Student: How does a nanobody hold a mostly helical site where oily leucines and phenylalanines lie among polar and charged groups? The target is a DUF721 domain-containing protein from Kosmotoga.

Target sequence: MKWNHQSLDKIFESLSGSNPFFKKLKVLLLQNNWEKIVGTPNAMHTQIENFFDGKLFVSADDGVWLNELRMREKEILKRIHEELHGDFVRKIIFIPKKSK

Starting nanobody: QVQLQESGGGLVQAGGSLRLSCAASGGTFSTLFMAWFRQAPGKAREFAAGISSSGSDTDYEDSVKGRFTISRDNAKNTMYLQMNSLKPEDTAVYYCAAIELRRDSSGRITSLTYYWGKGTQVTVSS

The predicted pose of the binder on its target:
């Protein structure tokens, strides 16, 4: 059997829309488009950490950036739903970033 | 370079059980999302079960829910698939897969890298 990148992409594509395991991976890859979703200043100081049970966990350098995202949560969720073509993310949980 | 080796396949009567193992070498096993896929004769490869790097999240294709259990032992760098109540339609080559979340120096997720095993045959006789 021959395995190549196209075969993997096709399998992943066909499953990611309906399979919760691949939905988690798709949601975590939102990090690649995070600047588009939250804007440049927020993207520089925040990052996606995890996703489970419909909750997207986002960390920030300090509380100022978390407050900015909290105020815009509905807007950010709408953009996430547009990016994912689905409502997999129902809530954003804001946490402090662990120190280096 | 993650390398995966499946074992535990074989011939079993319908209603029986098998336990598949997938041993990983190279890389860091505890950071890999792991999955089992299967390919029946004349069919496309399909997802069967998946498990997150910590083991806290699992998922199953509908036709195997309640019969198959995926697990992992990060100390042994091994993933398992316990297959109970086997049916002839479970006959397939079972492939272990590993999915590595690539991160940059700041910890941001940037891409996925995929690794596949060579497969192990499971045959369920009626």
């Amino acid at each position: 059997m021959k395995w190549n990148h196209q075969s993997l992409d096709k399998i992943f594509e066909s499953l990611s829309g309906s399979n919760p395991f691949f939905k988690k991976l798709k949601v975590l890859l939102l990090q690649n488009n995070w600047e588009k979703i939250v804007g440049t200043p927020n993207a520089m100081h925040t990052q996606i950490e995890n996703f489970f049970d419909g909750k997207l966990f986002v960390s920030a350098d300090d509380g100022v950036w978390l407050n900015e995202l909290r105020m815009r949560e509905k807007e950010i969720l709408k953009r996430i739903h547009e990016e994912l073509h689905g409502d997999f993310v129902r809530k954003i949980i804001f946490i402090p970033k662990k120190s280096k | 370079q993650v390398q995966l080796q499946e074992s535990g396949g074989g011939l079993v009567q319908a209603g029986g059980s098998l336990r598949l193992s997938c041993a990983a070498s190279g890389g860091t096993f505890s950071t890999l999302f792991m999955a089992w896929f299967r390919q029946a004769p004349g069919k496309a490869r399909e997802f069967a079960a998946g498990i997150s790097s910590s083991g806290s999240d699992t998922d199953y294709e509908d036709s195997v829910k309640g019969r198959f259990t995926i697990s992992r032992d990060n100390a042994k760098n091994t993933m398992y698939l316990q297959m109970n109540s086997l049916k002839p339609e479970d006959t397939a080559v079972y492939y272990c897969a590993a999915i590595e979340l690539r991160r940059d120096s700041s910890g941001r997720i940037t891409s996925l890298t995929y690794y596949w095993g060579k497969g192990t045959q499971v045959t369920v006789s009626s």

Tutor: It has to cover the oily groups while leaving the polar ones a partner or access to water. All structures and verdicts here are computed, with no experiment behind them. Numbering runs sequentially along each chain, without an antibody scheme. Mutations are always in the nanobody, and each mutant is compared with the incumbent, the best design so far.

Student: What about tyrosine in place of Arg108? That CDR3 arginine lies against target Gln31 and Gln47 and hydrogen-bonds to the backbone of Ala43, Met44 and Thr46.

Tutor: By the model, binding is less likely, and no reliable pose emerges. A stiff ring probably cannot reproduce arginine's reach to those backbone groups.

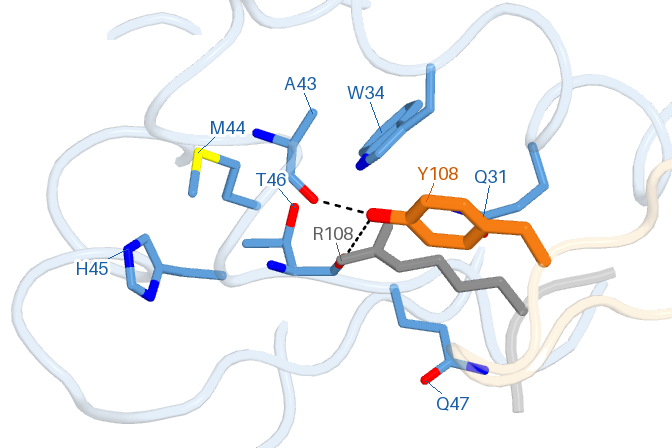
Tyrosine in place of Arg108 near target Ala43, Met44 and Thr46, with the old side chain gray, the new one orange and target residues blue. Each close-up shows one of several predicted models, with close polar atoms joined by dashes; the description keeps to bonds found in a majority of the models.

Student: And serine in place of Arg108, facing the same backbone?

Tutor: This mutant is also less likely to bind, and the model cannot place it confidently. Serine can donate a hydrogen bond but is presumably too short.

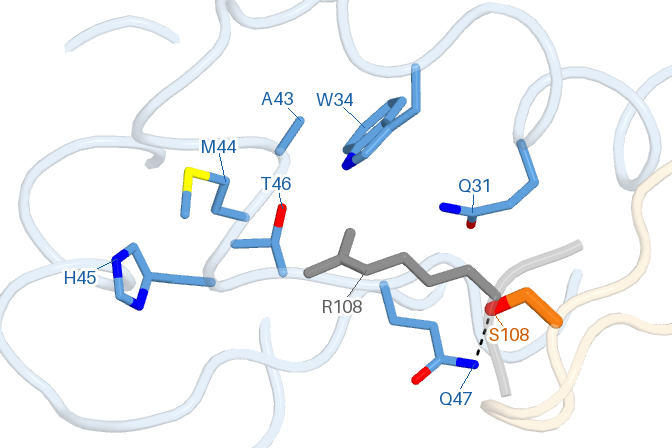
Serine in place of Arg108, near target Gln31, Ala43 and Gln47.

Student: Take methionine in place of Phe33, aspartate in place of Ser106 and leucine in place of Thr110. Phe33 rests on target Phe21, Lys24 and Leu25, Ser106 grazes Gln47, and Thr110 makes a backbone hydrogen bond with Asn32.

Tutor: Predicted binding becomes less likely. With no dependable pose, I cannot single out a cause.

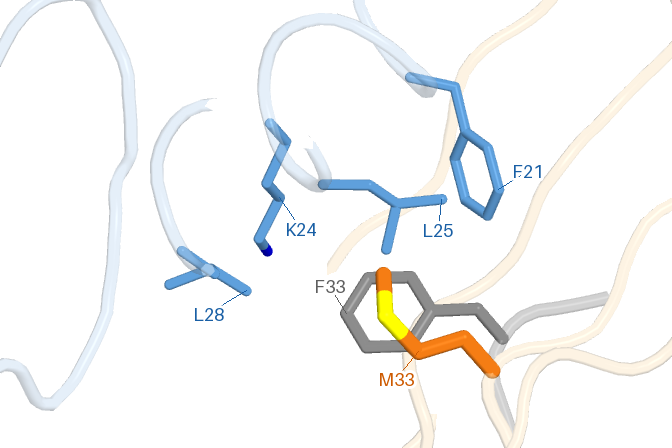
Methionine in place of Phe33, by target Phe21, Lys24 and Leu25.

Student: What about just leucine in place of Phe33, on that patch in front of CDR1?

Tutor: The model finds it less likely to bind and leaves the pose uncertain. Leucine is oily too, so the ring's breadth may be what matters.

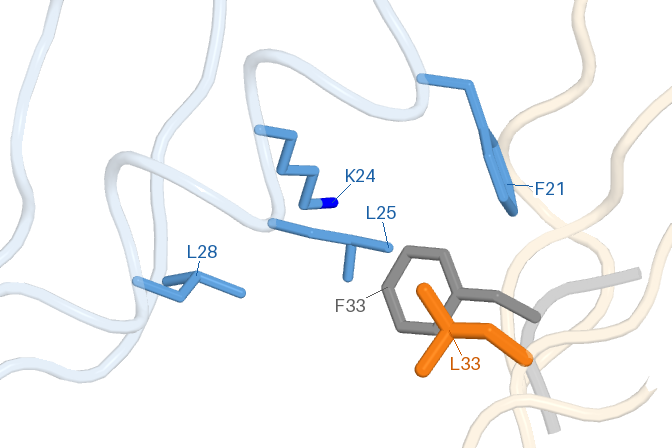
Leucine in place of Phe33, by target Phe21, Lys24 and Leu25.

Student: Suppose we pair leucine in place of Arg108 with isoleucine in place of Thr110, the residues bonding to the target's backbone and Asn32.

Tutor: Binding is less likely by the model, again without a trustworthy pose. Leucine's side chain cannot hydrogen-bond, a plausible cause, though the isoleucine may contribute.

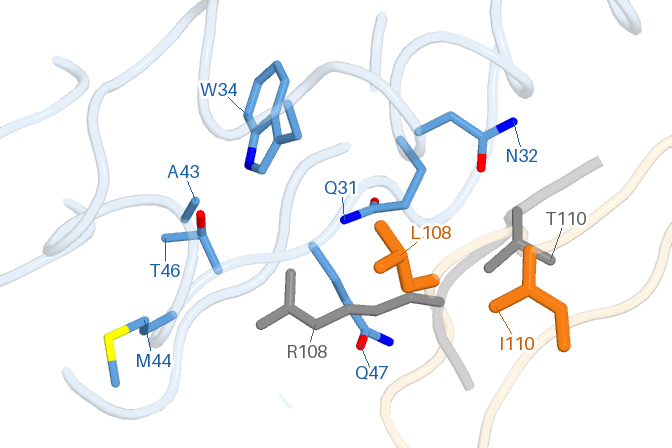
Leucine in place of Arg108 and isoleucine in place of Thr110, near target Gln31, Asn32 and Thr46.

Student: Now lysine in place of Ile51, isoleucine in place of Leu112 and methionine in place of Tyr114? Ile51 skims target Phe21, Leu112 covers Phe12 and Leu29, and Tyr114 meets Leu8.

Tutor: The trio is predicted less likely to bind, with no settled placement. Either the added charge or the reshaped hydrophobic contacts could be responsible.

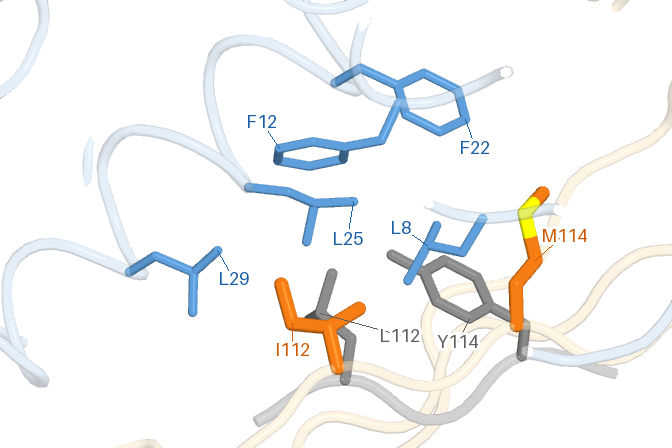
Isoleucine in place of Leu112 and methionine in place of Tyr114, near target Leu8, Phe12 and Leu29.

Student: How about tyrosine in place of Phe33, on the target's Phe21 patch, with glycine in place of Ser111, which brushes Leu29?

Tutor: This mutant is more likely to bind, by the model, and becomes the incumbent. Tyr33 keeps only target Phe21 in this structure, and Gly111 brushes Leu29 and Asn32. Nanobody Ile99 gains target Phe22 and Ile109 gains Gln31, while Asp59 loses Pro20. Glycine may let CDR3 settle differently, but the mutations share the credit.

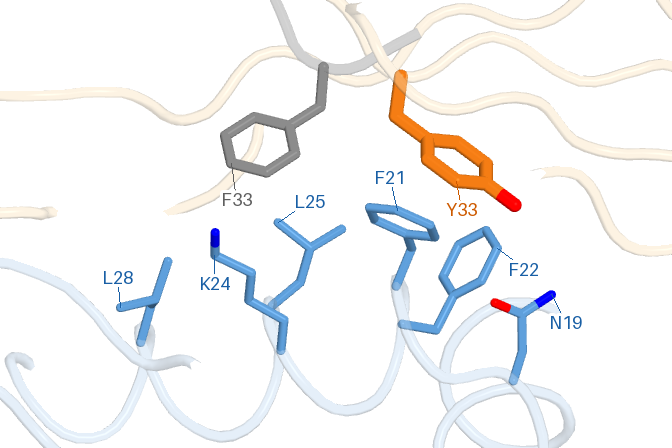
Tyrosine in place of Phe33, near target Phe21, Lys24 and Leu25.

Student: Consider glycine in place of Asp57, which now lacks a steady contact, and isoleucine in place of Leu101, which just reaches target Leu28.

Tutor: The predicted chance of binding hardly moves, so the incumbent stays. Ile101 meets target Leu25 and nanobody Ser106 gains a backbone bond to Gln47, but Arg108 loses its bond to Met44. These may cancel.

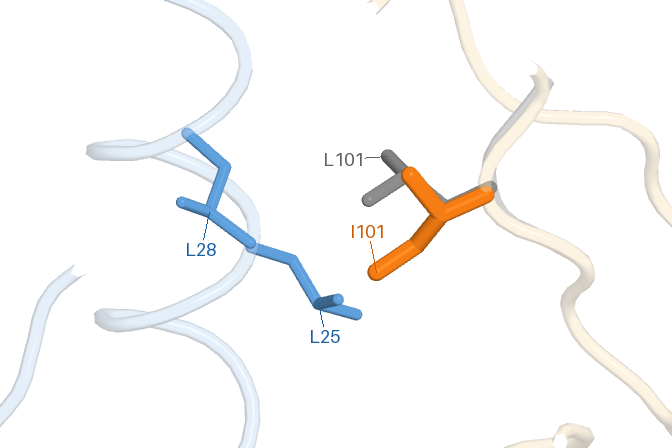
Isoleucine in place of Leu101, beside target Leu25 and Leu28.

Student: What of phenylalanine in place of Ile99, against target Phe22 and Leu25, plus lysine in place of Arg108, with its backbone bonds?

Tutor: The model rates binding more likely, and both carry forward. Phe99 reaches target Leu8, Phe21, Phe22 and Leu25. Lys108 keeps Gln31 and Gln47 but loses the backbone bonds. The ring's wider coverage may outweigh that loss, and a long, positive lysine may substitute passably for arginine.

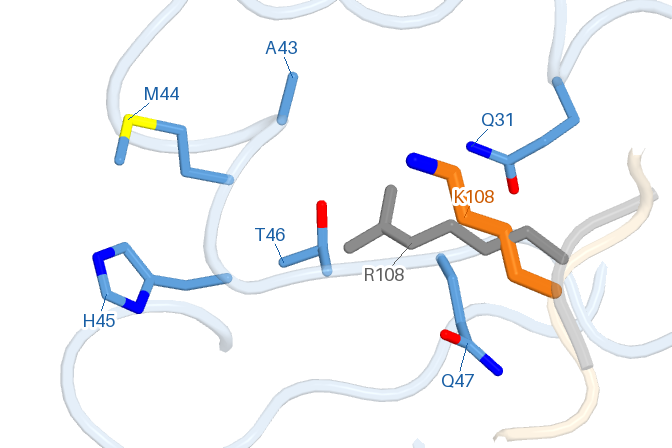
Lysine in place of Arg108, near target Gln31, Thr46 and Gln47.

Student: And threonine in place of Asp59? Here the CDR2 aspartate hydrogen-bonds to target Asn19 and touches Pro20.

Tutor: That single mutation makes binding more likely in the model and joins the incumbent. Thr59 lies against target Pro20 and Phe21 and hydrogen-bonds to Phe21's backbone. A neutral hydroxyl with a methyl group probably suits this oily edge better than a charge.

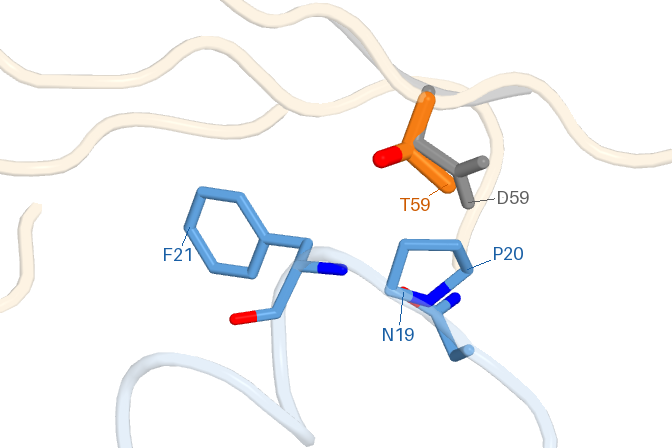
Threonine in place of Asp59, beside target Asn19, Pro20 and Phe21.

Student: What about tyrosine in place of Leu32, which has no lasting target contact?

Tutor: It is about as likely to bind, by the model, and is not kept. The tyrosine finds no steady partner either.

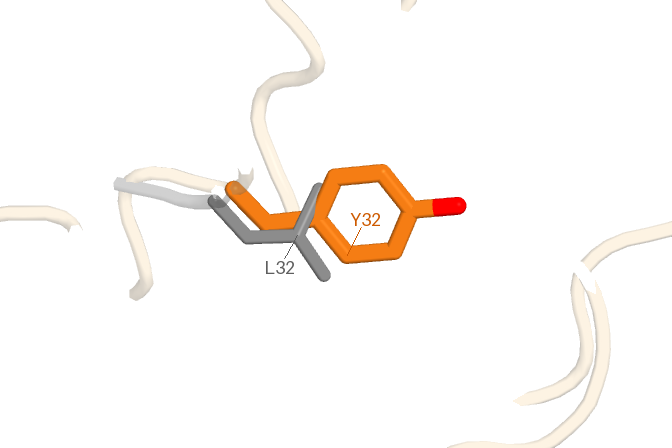
Tyrosine in place of Leu32, with no target residue close enough to draw.

Student: Then glutamine in place of Ala35, which touches target Phe21, and phenylalanine in place of Leu112, which contacts Leu8, Phe12 and Leu29?

Tutor: The modelled likelihood of binding falls sharply. The pose shifts, Gln35 has no steady contact, and Phe112 trades target Leu8 for Leu25. Nanobody Thr59 loses its backbone bond, and Asp57 a salt bridge with target Lys24. Either larger side chain could be crowding the interface.

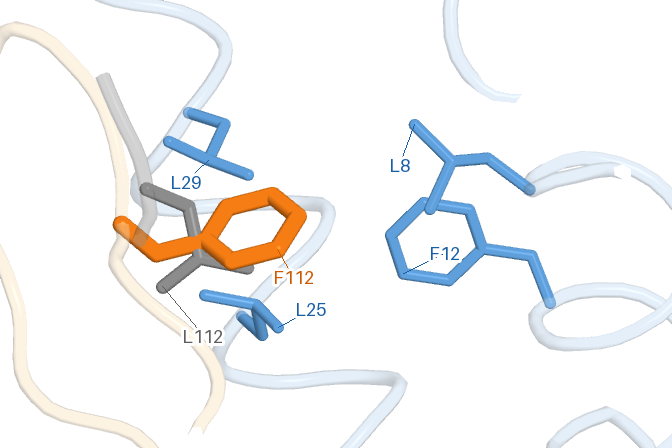
Phenylalanine in place of Leu112, among target Leu8, Phe12, Leu25 and Leu29.

Student: Take serine in place of Gly107, leucine in place of Ile109 and tryptophan in place of Tyr114. Gly107 grazes target Gln47, Ile109 meets Leu28 and Gln31, and Tyr114 touches Leu8 and bonds to Gln6's backbone.

Tutor: This mutant is far less likely to bind, the model says. Trp114 adds target Phe12 and Phe22, and Leu109 adds Leu29, yet nanobody Thr59 and Ser106 lose their hydrogen bonds, as does position 114. The extra hydrophobic contact may come at the expense of fit.

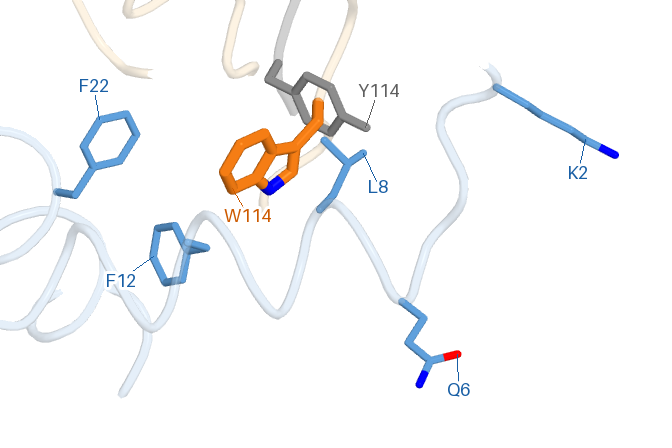
Tryptophan in place of Tyr114, near target Gln6, Leu8, Phe12 and Phe22.

Student: What about leucine in place of Ile51 and lysine in place of Arg103, which only skim target Phe21 and Glu49, respectively?

Tutor: Predicted binding is essentially unchanged, and neither is kept. Leu51 still skims Phe21 and Lys103 has no steady partner, so both seem peripheral.

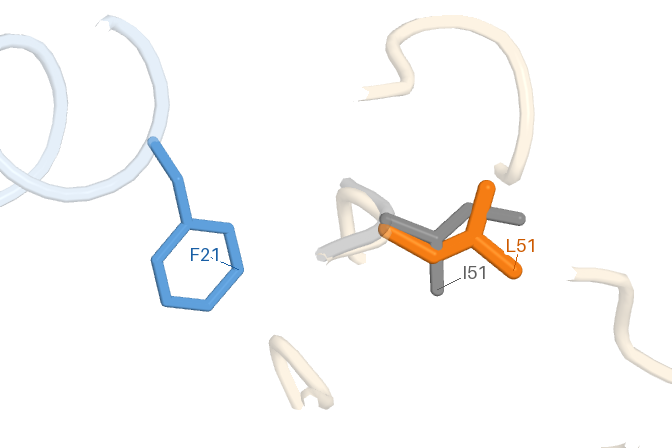
Leucine in place of Ile51, beside target Phe21.

Student: And lysine in place of Leu112, among target Leu8, Phe12 and Leu29?

Tutor: The model makes binding less likely. Lys112 keeps Phe12 and Leu29, loses Leu8 and forms a salt bridge with target Asp9. That pairing probably fails to repay the cost of a charge in oily surroundings.

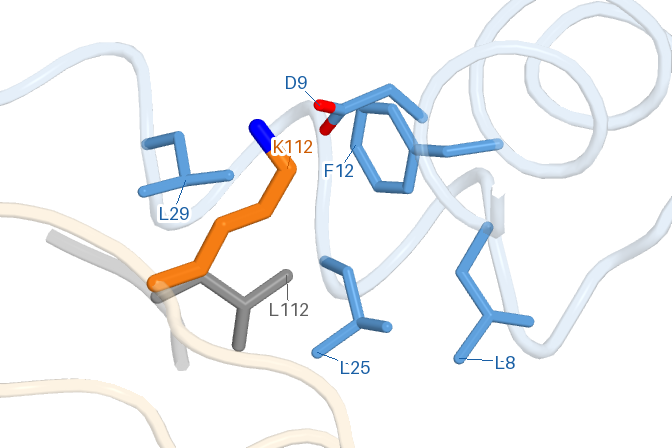
Lysine in place of Leu112, near target Asp9, Phe12 and Leu29.

Student: Suppose we combine isoleucine in place of Phe99, which covers target Phe21, Phe22 and Leu25, with valine in place of Tyr114, at Leu8 and Gln6.

Tutor: Together they are less likely to bind, by the model. Ile99 loses target Phe22, while Val114 keeps Leu8 without the Gln6 bond. Both are smaller and may leave the patch underfilled.

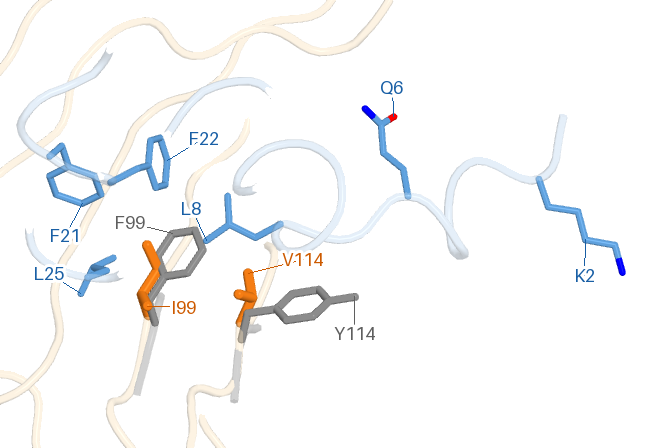
Isoleucine in place of Phe99 and valine in place of Tyr114, near target Leu8, Phe21, Phe22 and Leu25.

Student: How does methionine in place of Ile109 fare, against target Leu28 and Gln31?

Tutor: Its predicted chance of binding drops. Methionine keeps both contacts and adds target Ile48 and Glu49, while nanobody Arg45 loses Trp3. The contacts don't clearly explain the result.

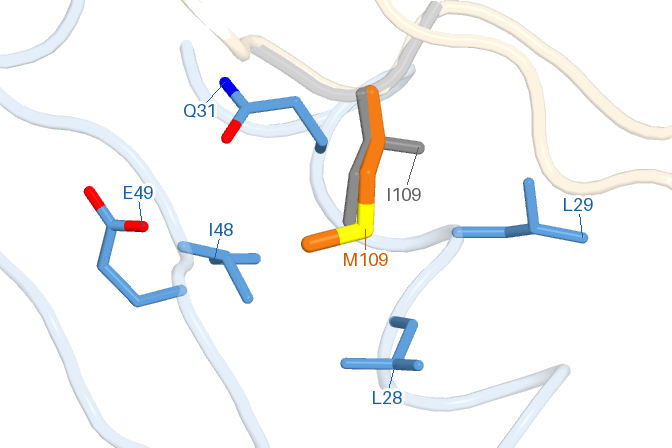
Methionine in place of Ile109, near target Leu28, Gln31, Ile48 and Glu49.

Student: What about serine in place of Thr31, arginine in place of Lys108 and leucine in place of Tyr114? Thr31 has no steady contact, Lys108 lies along target Gln31 and Gln47, and Tyr114 meets Leu8 and Gln6.

Tutor: Binding becomes more likely, by the model, and all three are kept. Arg108 regains backbone bonds to target Ala43 and Thr46, despite the like charge of Lys97 nearby. Leu114 keeps target Leu8 but not Gln6, Leu112 gains Leu25, and Ser31 has no steady partner. The restored bonds plausibly help, though their effect is not isolated.

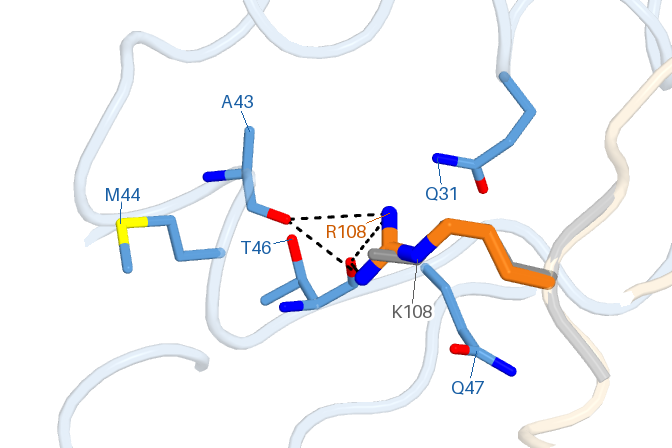
Arginine in place of Lys108, near target Ala43, Thr46 and Gln47.

Student: Which design is best overall?

Tutor: That last mutant, which the model places confidently and finds far more likely to bind than the start. It carries Ser31, Tyr33, Thr59, Phe99, Gly111 and Leu114, with the original Arg108 restored.

Final nanobody: QVQLQESGGGLVQAGGSLRLSCAASGGTFSSLYMAWFRQAPGKAREFAAGISSSGSDTTYEDSVKGRFTISRDNAKNTMYLQMNSLKPEDTAVYYCAAFELRRDSSGRITGLTLYWGKGTQVTVSS

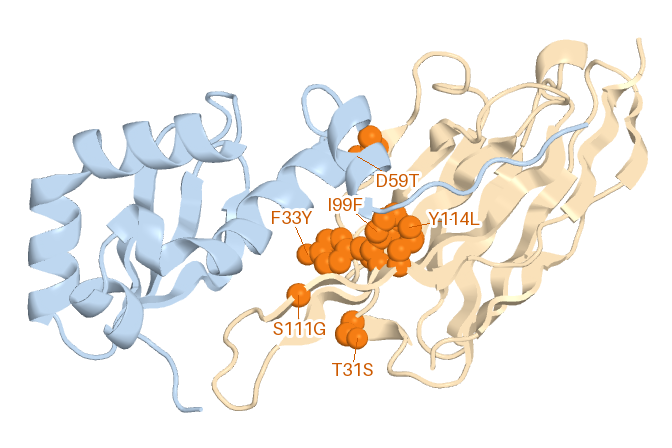
The final complex, with the target pale blue, the nanobody pale orange and side chains that differ from the start as orange spheres.

Student: So what does this target want?

Tutor: The predictions favor aromatic cover for its Phe21, Phe22 and Leu25, from nanobody positions 33 and 99 alongside the unchanged framework Phe37 and Phe47. They favor threonine at 59 for the target's Pro20 edge, and a long, positive side chain at 108, with arginine able to reach the backbone of target Ala43 and Thr46. Nanobody Ile109, Leu112 and Leu114 supply branched aliphatic cover for target Leu28, Phe12, Leu29 and Leu8.

They disfavor leucine at nanobody position 33, tyrosine or serine at 108, methionine at 109 and lysine at 112. Added bulk at 35, 112 or 114 is suspect too, though seen only in combinations. An extra contact or salt bridge does not by itself make predicted binding more likely.